Notebook: an antibody Fv on a Terrabacteria transcriptional regulator

A tryptophan is the most distinctive residue of this site, the one large aromatic side chain on a patch otherwise made mostly of charged residues and small alanines. The target is a transcriptional regulator from the Terrabacteria group, possibly only one domain of it. Every structure here is modelled, and each reported effect on binding is a computed interface score, not a laboratory measurement.

Target sequence: MRMAQTRTRELGPAARPVAVAEDLDDASAPKASGRVELPRHIRWSGPPLTYDLSDRADRARVYEQVLREGTEDDVRFYVDADQLRELWDELVLPPAVRRAWADWLGRHRREM

Starting Fv, VH then VL: VH: EVQLQESGPSLVKPSQTLSLTCSVTGDSIAKSKWSWIRKFPGNKLEYMGYIAYNGYRYYHPSLKSRISITRDTSKNQYYLQLNSVTTEDTATYYCARSPLGYWGQGTSVTVSS VL: DIVLTQSPATLSVTPGDSVSLSCRASQSVFLFLHWYQQKSHESPRLLIKYVSETLSGIPSRFSGSGSGTDFTLSINSVETEDFGMYFCQQNVEPPYTFGGGTKLEIK

Predicted complex (target, then binder):
């Protein structure tokens, strides 16, 4: 069974580490664009889905899954900091994830 | 483009259930978060809760025992039910696409015997 | 819950005056602090998002500043159309909360 029981044991009872890519606003790294399918470790249950990152709703769904389930490298590849800021109110995130990224966004305000 | 419209009774008796409908045009309620917010006499705003694109519901802890937010995606509507109302539930009720986005015009509800 | 405390509760001014409205958060809301205006018989209207980003169509006399726990909405040279209620709001985490409001009224 690859359901919540396995995930719960792997996550540990006291730790909810959030993968915050502190260098997310580095413009040199390649970013996902267009149509994407999320890796199995991010979307491990349910049928595969293709997301169109040019669509606001699809981008929000990709960001939610990547920020919740992804590694720092996944965040660097899928998440753009300016788009994260613009989508913020739309995102449904666990409280710890939401607060960690609110902190990052507050420390890395877009250049004026 | 996006428009939200609240509808429902303007007068409800204490201990009854308040039921409101939000009708949405210009966007699909199968996307985004859809909220209920109310404004009390005296101008205090309270965020009551939301229903998200995947059906996940969030309720303000003070209301959790009495509130239900549901939807009908085929009608592009979402709903508020607030059970066991008292006069302290007298307010203007707003539906909104998240608190930063688009708001309905509001509907005034009085709870009175 | 994150408590937002607005002061003053009422601000009585003459058109042409410049004013500042305060919002203080019980814990950091980082940059996730927004300002709404609500005139009588209207729905709230978003004026400023993310502390200082004025929405399209908002007069330039409105500005916002602050960070963390202390935030200010400034109105330079108040006009008669500006009277009404002003609320701050945070969206760091649910429950999203509003300040108690500041009533801007004619002296």
């Amino acid at each position: 069974m690859r359901m919540a029981q396995t995930r719960t044991r792997e996550l540990g009872p006291a730790a909810r580490p959030v993968a915050v890519a502190e260098d997310l606003d580095d413009a040199s790294a390649p970013k996902a664009s267009g149509r994407v399918e999320l890796p199995r470790h991010i979307r491990w249950s349910g049928p595969p889905l293709t997301y169109d990152l040019s669509d606001r709703a699809d981008r929000a769904r990709v960001y939610e899954q990547v920020l919740r389930e992804g590694t720092e490298d996944d965040v660097r590849f899928y998440v753009d900091a300016d788009q994260l800021r613009e989508l913020w109110d739309e995102l449904v995130l666990p409280p710890a994830v939401r607060r960690a990224w609110a902190d990052w966004l507050g420390r890395h305000r877009r250049e004026m | 483009e996006v428009q939200l419209q609240e509808s429902g009774p303007s007068l409800v008796k204490p201990s009854q259930t308040l039921s409101l409908t939000c009708s949405v045009t210009g966007d699909s309620i199968a996307k985004s978060k859809w909220s209920w917010i109310r404004k009390f006499p005296g101008n205090k705003l309270e965020y009551m809760g939301y229903i998200a694109y995947n059906g996940y519901r969030y309720y303000h802890p003070s209301l959790k025992s009495r509130i239900s937010i549901t939807r009908d995606t085929s009608k592009n509507q979402y709903y508020l039910q607030l059970n066991s109302v008292t006069t302290e539930d007298t307010a203007t009720y707003y539906c909104a696409r998240s608190p930063l986005g688009y708001w309905g015009q509001g509907t005034s509800v009085t709870v009175s015997s | 819950d994150i408590v937002l405390t607005q002061s003053p509760a009422t601000l009585s001014v003459t058109p042409g005056d410049s004013v500042s409205l305060s919002c203080r958060a019980s814990q950091s809301v980082f940059l996730f602090l927004h300002w709404y205006q609500q005139k009588s018989h209207e729905s709230p209207r978003l004026l400023i998002k993310y502390v200082s980003e004025t929405l399209s169509g908002i007069p330039s006399r409105f500005s916002g500043s602050g960070s963390g726990t202390d935030f200010t909405l400034s109105i330079n040279s108040v006009e008669t159309e500006d009277f009404g209620m002003y609320f701050c709001q945070q969206n760091v985490e649910p429950p999203y909360t509003f300040g108690g409001g500041t009533k801007l009224e004619i002296k």

Numbering runs sequentially along each chain. The tryptophan is W88 of the target. Beside it lie acidic D89 and E90, and around them basic R61, R98, R99, R109 and R110, with A57, A102, L105 and V92 offering greasy surface. In the starting model, VL F32 covers W88, A102 and L105, while VL F30 rests on A102 and D103. VH K33 and Y53 bond to the helices carrying D89 and R61, and VH Y56 sits against V92. This Fv is the first incumbent.

The first mutant is V51I in CDR-L2 of VL. V51 only grazes target R109. The swap is predicted to strengthen binding, and V51I becomes part of the incumbent. I51 now rests against R109, probably because its extra carbon reaches the hydrocarbon part of the arginine. Elsewhere, the backbones of VH K31 and L100 gain hydrogen bonds to R61 and D89.

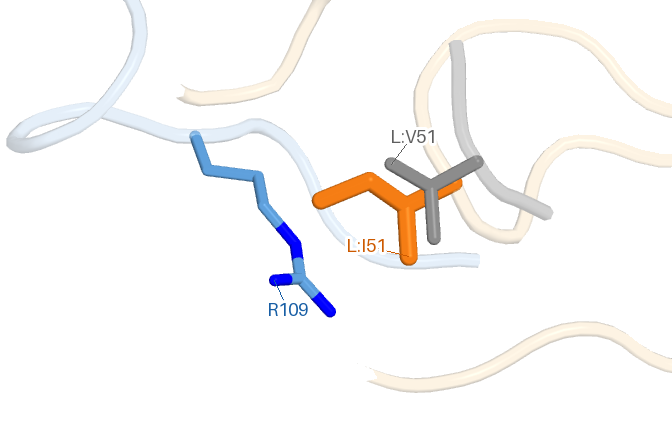
Close-up of VL V51I beside target R109, with the old side chain in gray, the new one in orange and the target residue in blue. Each close-up shows one of several predicted models, with close polar atoms joined by dashes; the text follows the consensus of the predictions, so the two can differ.

Next comes L100K in CDR-H3 of VH. L100 lies against target D89, and its backbone hydrogen-bonds to the same residue. Predicted affinity decreases, so the incumbent stays. K100 still touches D89 and forms a salt bridge with it, but the backbone bond is gone. The contacts do not settle why a matched charge fails to help here.

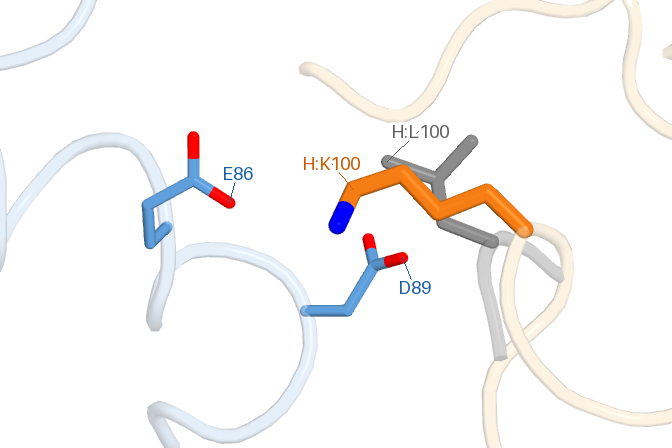
Close-up of VH L100K with target residues E86 and D89.

The next mutant joins K33G in CDR-H1 to Y53A in CDR-H2, both in VH. K33 uses its side chain to hydrogen-bond to the backbone of D89 and its own backbone to bond to E90, though its charge sits near that of R98. Y53 hydrogen-bonds to R61 and E64 and lies against both. The modelled interface deteriorates, and the incumbent is kept. G33 retains only the backbone bond to E90, and A53 reaches A57 alone. Both swaps remove large polar side chains, which probably costs contacts, but this mutant cannot divide the loss between them.

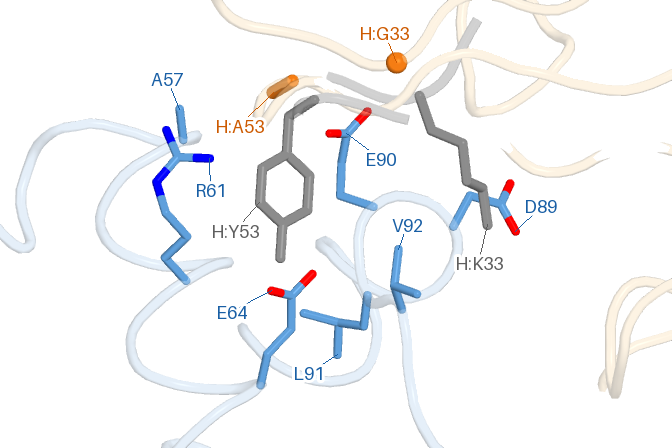
Close-up of VH K33G+Y53A with target residues A57, R61, E64, D89, E90, L91 and V92.

Back in CDR-L2 of VL, I51L is paired with S52M. I51 rests on R109, while S52 only brushes R109, E111 and M112. Together the swaps are predicted to weaken binding, and neither is carried forward. L51 and M52 both make no more than slight contact with R109, and the VL G66 backbone loses its bond to that arginine. Leucine is the same size as isoleucine but branches differently, so shape may matter at position 51; the pairing leaves that open.

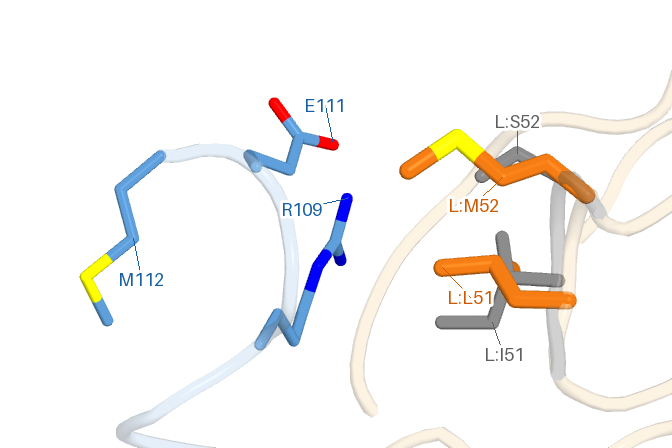
Close-up of VL I51L+S52M with target residues R109, E111 and M112.

E53N, also in CDR-L2 of VL, is tried alone. E53 forms a salt bridge with target R110, although it also sits near the like-charged E86. Predicted affinity falls, and the incumbent keeps its glutamate. N53 makes only slight contact with M112. The likely reason is charge: neutral asparagine cannot replace the salt bridge to R110.

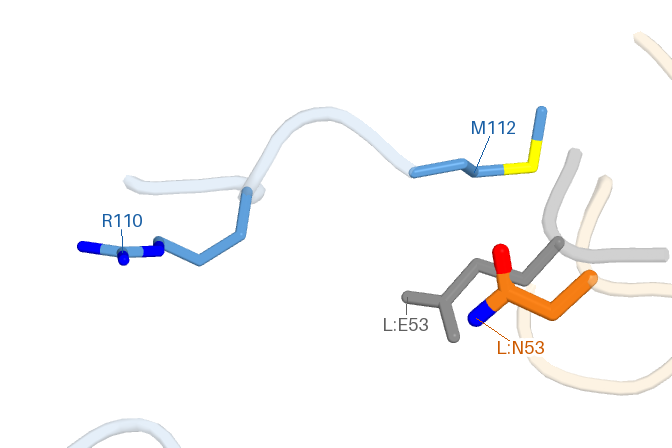
Close-up of VL E53N with target residues R110 and M112.

K33G now returns by itself in VH. In the incumbent, K33 still holds the backbone of D89 through its side chain and E90 through its own backbone. The swap is predicted to be harmful, and K33 stays. G33 keeps the bond to E90, but the whole pose shifts: Y53 moves onto A57, A60 and E90 and leaves E64, while K31 loses its contacts with A57 and R61. Glycine has no side chain to reach D89, which is probably part of the cost. This result also shows that K33G is harmful without Y53A, though not what Y53A adds.

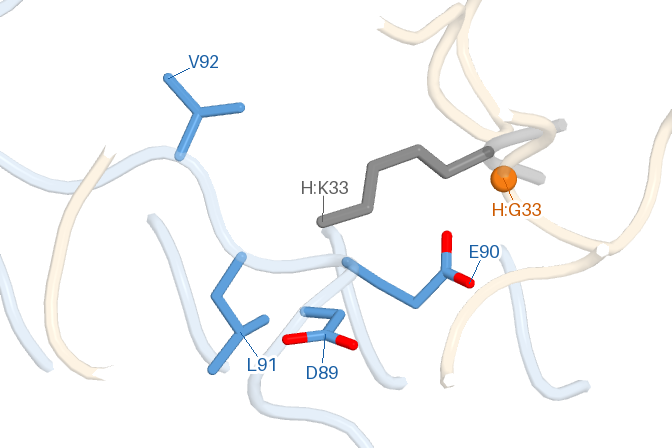
Close-up of VH K33G with target residues D89, E90, L91 and V92.

The next mutant spans both chains, with Y53F in VH and F32N in CDR-L1 of VL. Y53 bonds to R61 and E64, and F32 covers W88, A102 and L105. Predicted affinity decreases by a large margin, and the incumbent stands. The model cannot settle on how this mutant sits, so no new contacts can be read. Y53F removes a hydroxyl, and F32N puts a small polar group where an aromatic ring met greasy surface; either or both could be responsible.

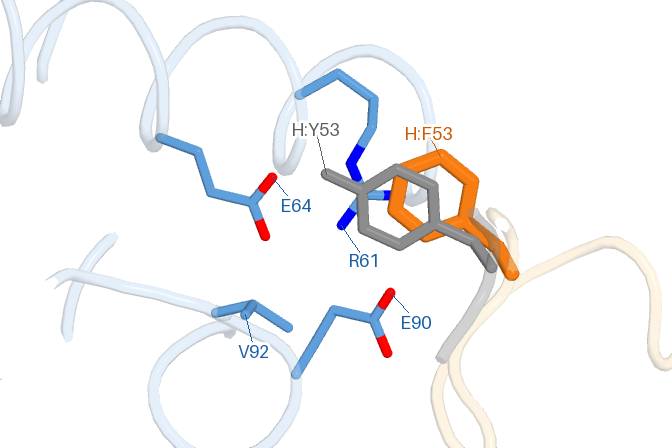
Close-up of VH Y53F, laid onto the earlier design's pose, with target residues R61, E64, E90 and V92.

Two VL swaps follow, F32I in CDR-L1 and E93D in CDR-L3. F32 again covers W88, A102 and L105, and E93 forms a salt bridge with R99. The pair is predicted to weaken binding, and the incumbent remains. I32 keeps W88 but loses A102 and L105, whereas D93 preserves the salt bridge. Isoleucine is greasy but lacks the broad ring, which may explain the narrower coverage. VH S98 also lets go of D89, so the loss cannot be pinned on one swap.

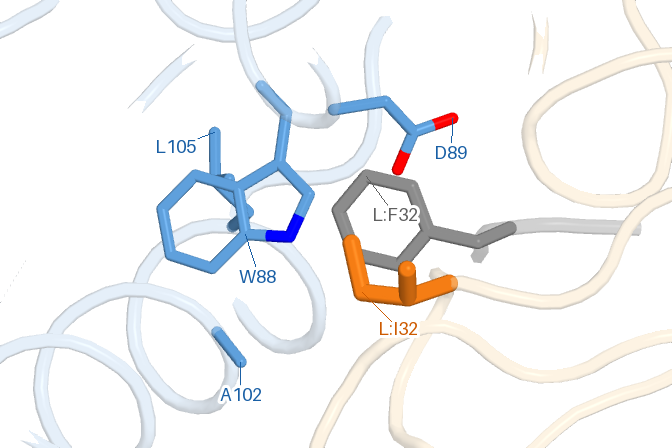
Close-up of VL F32I with target residues W88, D89, A102 and L105.

S52F in CDR-L2 of VL is a single swap. S52 makes only slight contact with R109, E111 and M112. The modelled interface deteriorates, and S52 is retained. F52 does lie against R109, as L31 now does too, but I51 is displaced from it. The bulky ring probably competes for space that I51 already uses well.

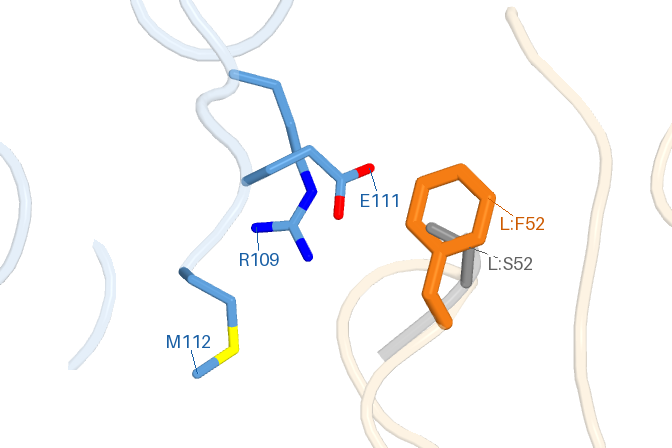
Close-up of VL S52F with target residues R109, E111 and M112.

Then L100F in VH is combined with Y96F in CDR-L3 of VL. L100 touches D89 through both side chain and backbone, and Y96 skims D89 and R98. Predicted affinity falls, and neither swap is adopted. F100 still rests against D89 but without the backbone bond, and F96 keeps only a slight touch on R98. The extra aromatic surface finds no new partner, a possible reason for the lack of benefit, though the two effects are not separated.

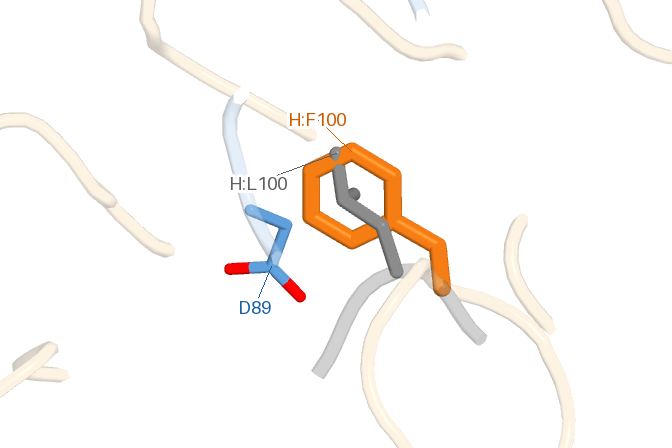
Close-up of VH L100F with target residue D89.

Another cross-chain mutant pairs L100R in VH with E93N in VL. L100 has its two contacts with D89, and E93 its salt bridge with R99. Predicted affinity is about unchanged, so the incumbent is not replaced. R100 leaves D89 and only skims E86. N93 hydrogen-bonds through its side chain to the backbone of P95 and lies against P95 and R98. These new contacts may offset the lost ones, but the pair cannot show which swap does what.

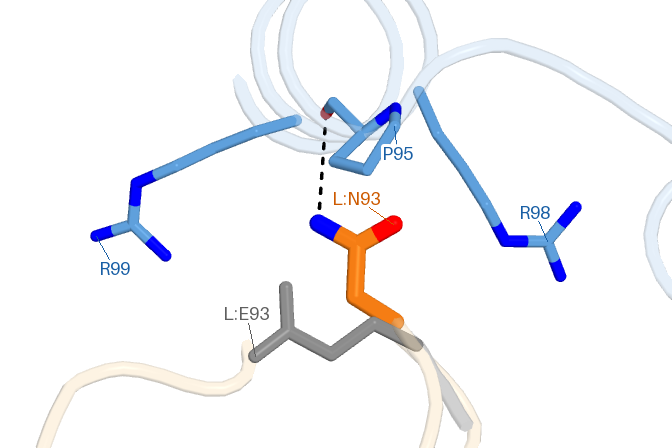
Close-up of VL E93N with target residues P95, R98 and R99.

F30G in CDR-L1 of VL comes next. F30 rests on A102 and D103. The swap is predicted to be harmful, and F30 stays. G30 only brushes G106, while VH Y56 and P99 pick up V92 and D89. With no side chain, glycine probably leaves the A102 and D103 surface uncovered.

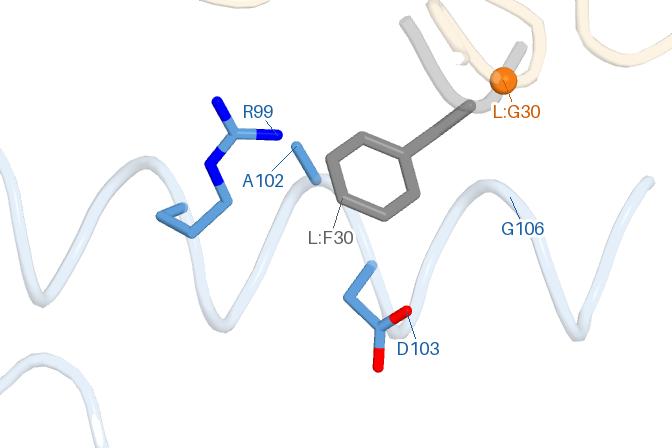
Close-up of VL F30G with target residues R99, A102, D103 and G106.

R97Q in CDR-H3 of VH is joined to L31N in CDR-L1 of VL. In the incumbent, R97 sits near the like-charged R56, and L31 rests on L105. The pair is predicted to weaken binding and is set aside. Q97 has no lasting contact with the target, and N31 makes only slight ones with R85, G106 and R109. Polar asparagine is a poor match for L105, a plausible part of the loss, but R97Q was changed at the same time.

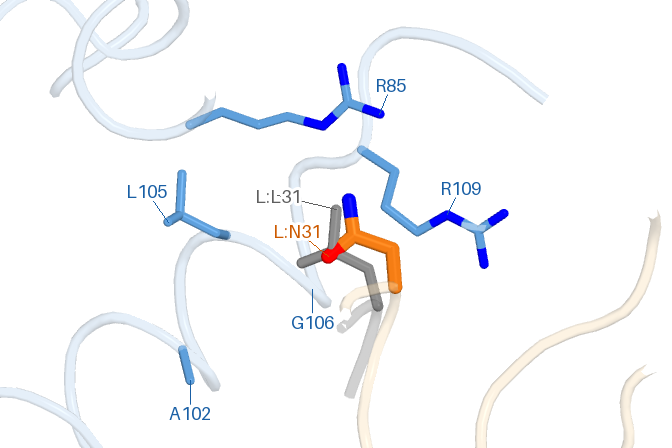
Close-up of VL L31N with target residues R85, A102, L105, G106 and R109.

Two CDR-H2 swaps in VH are made together, A52L and N54T. A52 only skims V92, and N54 has no lasting contact with the target. Predicted affinity increases, and A52L+N54T joins the incumbent. The pose shifts: L52 rests against E90, K33 gains a salt bridge with D89, Y53 reaches E90 and Y56 settles on V92. T54 touches R61 only slightly. The larger leucine probably fills space that alanine left empty, though the credit belongs to the pair.

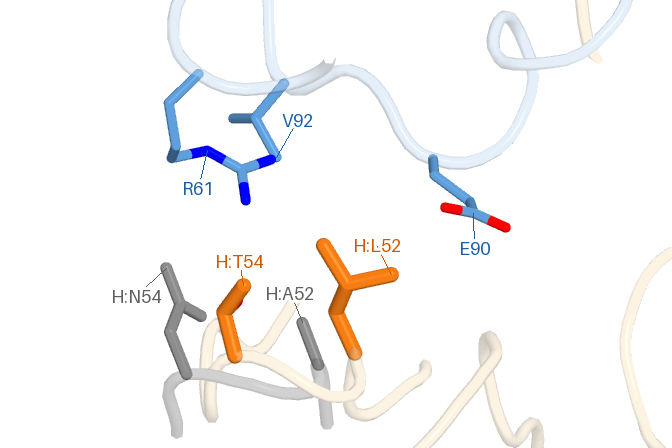
Close-up of VH A52L+N54T, with the old binder laid onto the new pose, and target residues R61, E90 and V92.

F30V returns to CDR-L1 of VL. F30 now rests on R99, A102 and D103. The swap is predicted to be helpful, and V30 enters the incumbent. V30 makes only slight contact with R99, A102, D103 and G106. L31 moves from G106 to R109, while Q27 and N91 lose hydrogen bonds to R99 and R98. The contacts do not explain the gain.

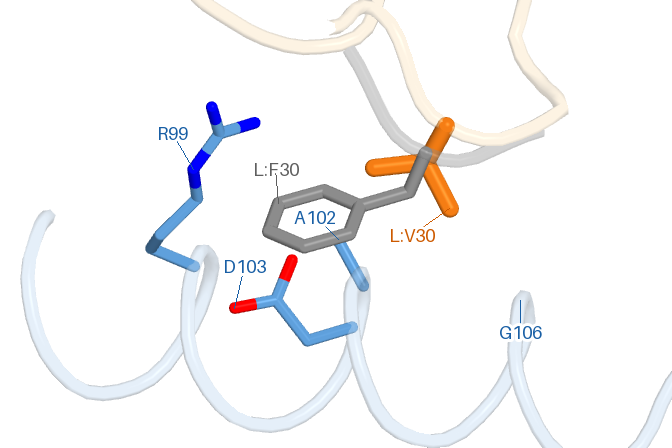
Close-up of VL F30V with target residues R99, A102, D103 and G106.

Y56I, in CDR-H2 of VH, is tried on this incumbent. Y56 rests against V92. Predicted affinity falls sharply, and Y56 is kept. I56 has no lasting contact with the target, and the pose shifts: L52 trades E90 for V92, Y53 leaves A57 and L31 leaves M112. Isoleucine lacks the size and ring of tyrosine, which probably costs the hold on V92.

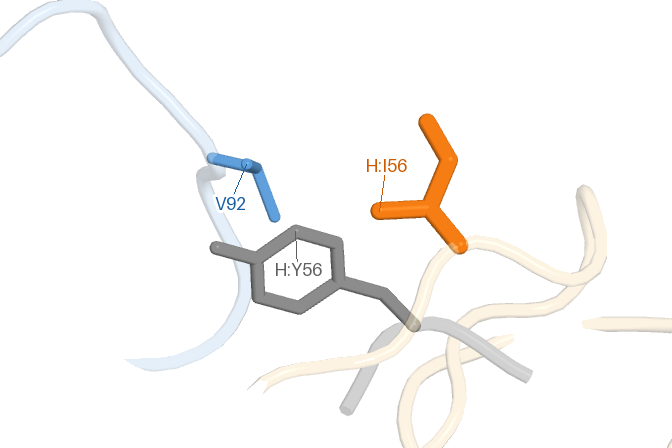
Close-up of VH Y56I with target residue V92.

The overall best is therefore the incumbent with four swaps from the start: A52L+N54T in VH and F30V+V51I in VL. Its predicted binding is far better than that of the starting Fv, and its modelled pose is confident.

Final Fv, VH then VL: VH: EVQLQESGPSLVKPSQTLSLTCSVTGDSIAKSKWSWIRKFPGNKLEYMGYILYTGYRYYHPSLKSRISITRDTSKNQYYLQLNSVTTEDTATYYCARSPLGYWGQGTSVTVSS VL: DIVLTQSPATLSVTPGDSVSLSCRASQSVVLFLHWYQQKSHESPRLLIKYISETLSGIPSRFSGSGSGTDFTLSINSVETEDFGMYFCQQNVEPPYTFGGGTKLEIK

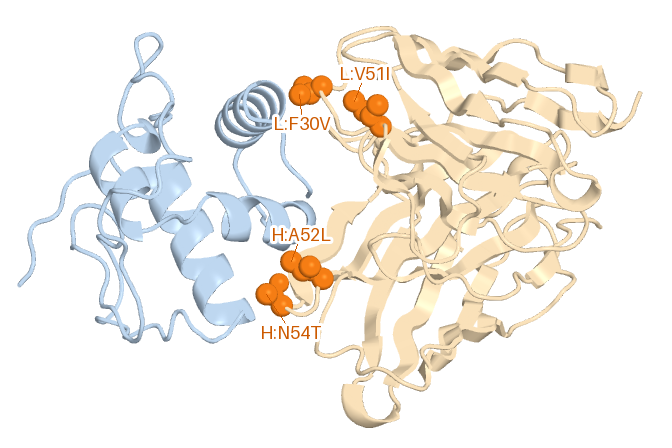
The whole final complex, with the target in pale blue, the binder in pale orange and the side chains that differ from the start as orange spheres.

For this target, the predictions favor an aromatic center with charge-matched edges. In VH, position 56 wants tyrosine against V92, and position 33 wants lysine for D89; the single swaps to isoleucine and glycine are both harmful in the model. Y53 looks worth keeping for its bonds to R61, though it was only changed alongside other residues. Leucine at 52, beside E90, is favored together with T54. No swap at L100 helps, even one that adds a salt bridge to D89.

In VL, F32 appears to suit W88, A102 and L105, but both swaps there came with partners. Position 51 favors isoleucine against R109, position 52 a small serine rather than phenylalanine, and position 53 glutamate rather than asparagine. Position 30 accepts valine but not glycine, and L31 is best left greasy, with the doubt that its one swap was paired. The thing to avoid is trimming these side chains to glycine, or adding bulk or charge on the strength of one new contact: F52 and K100 each gain one, and both are predicted to bind less well.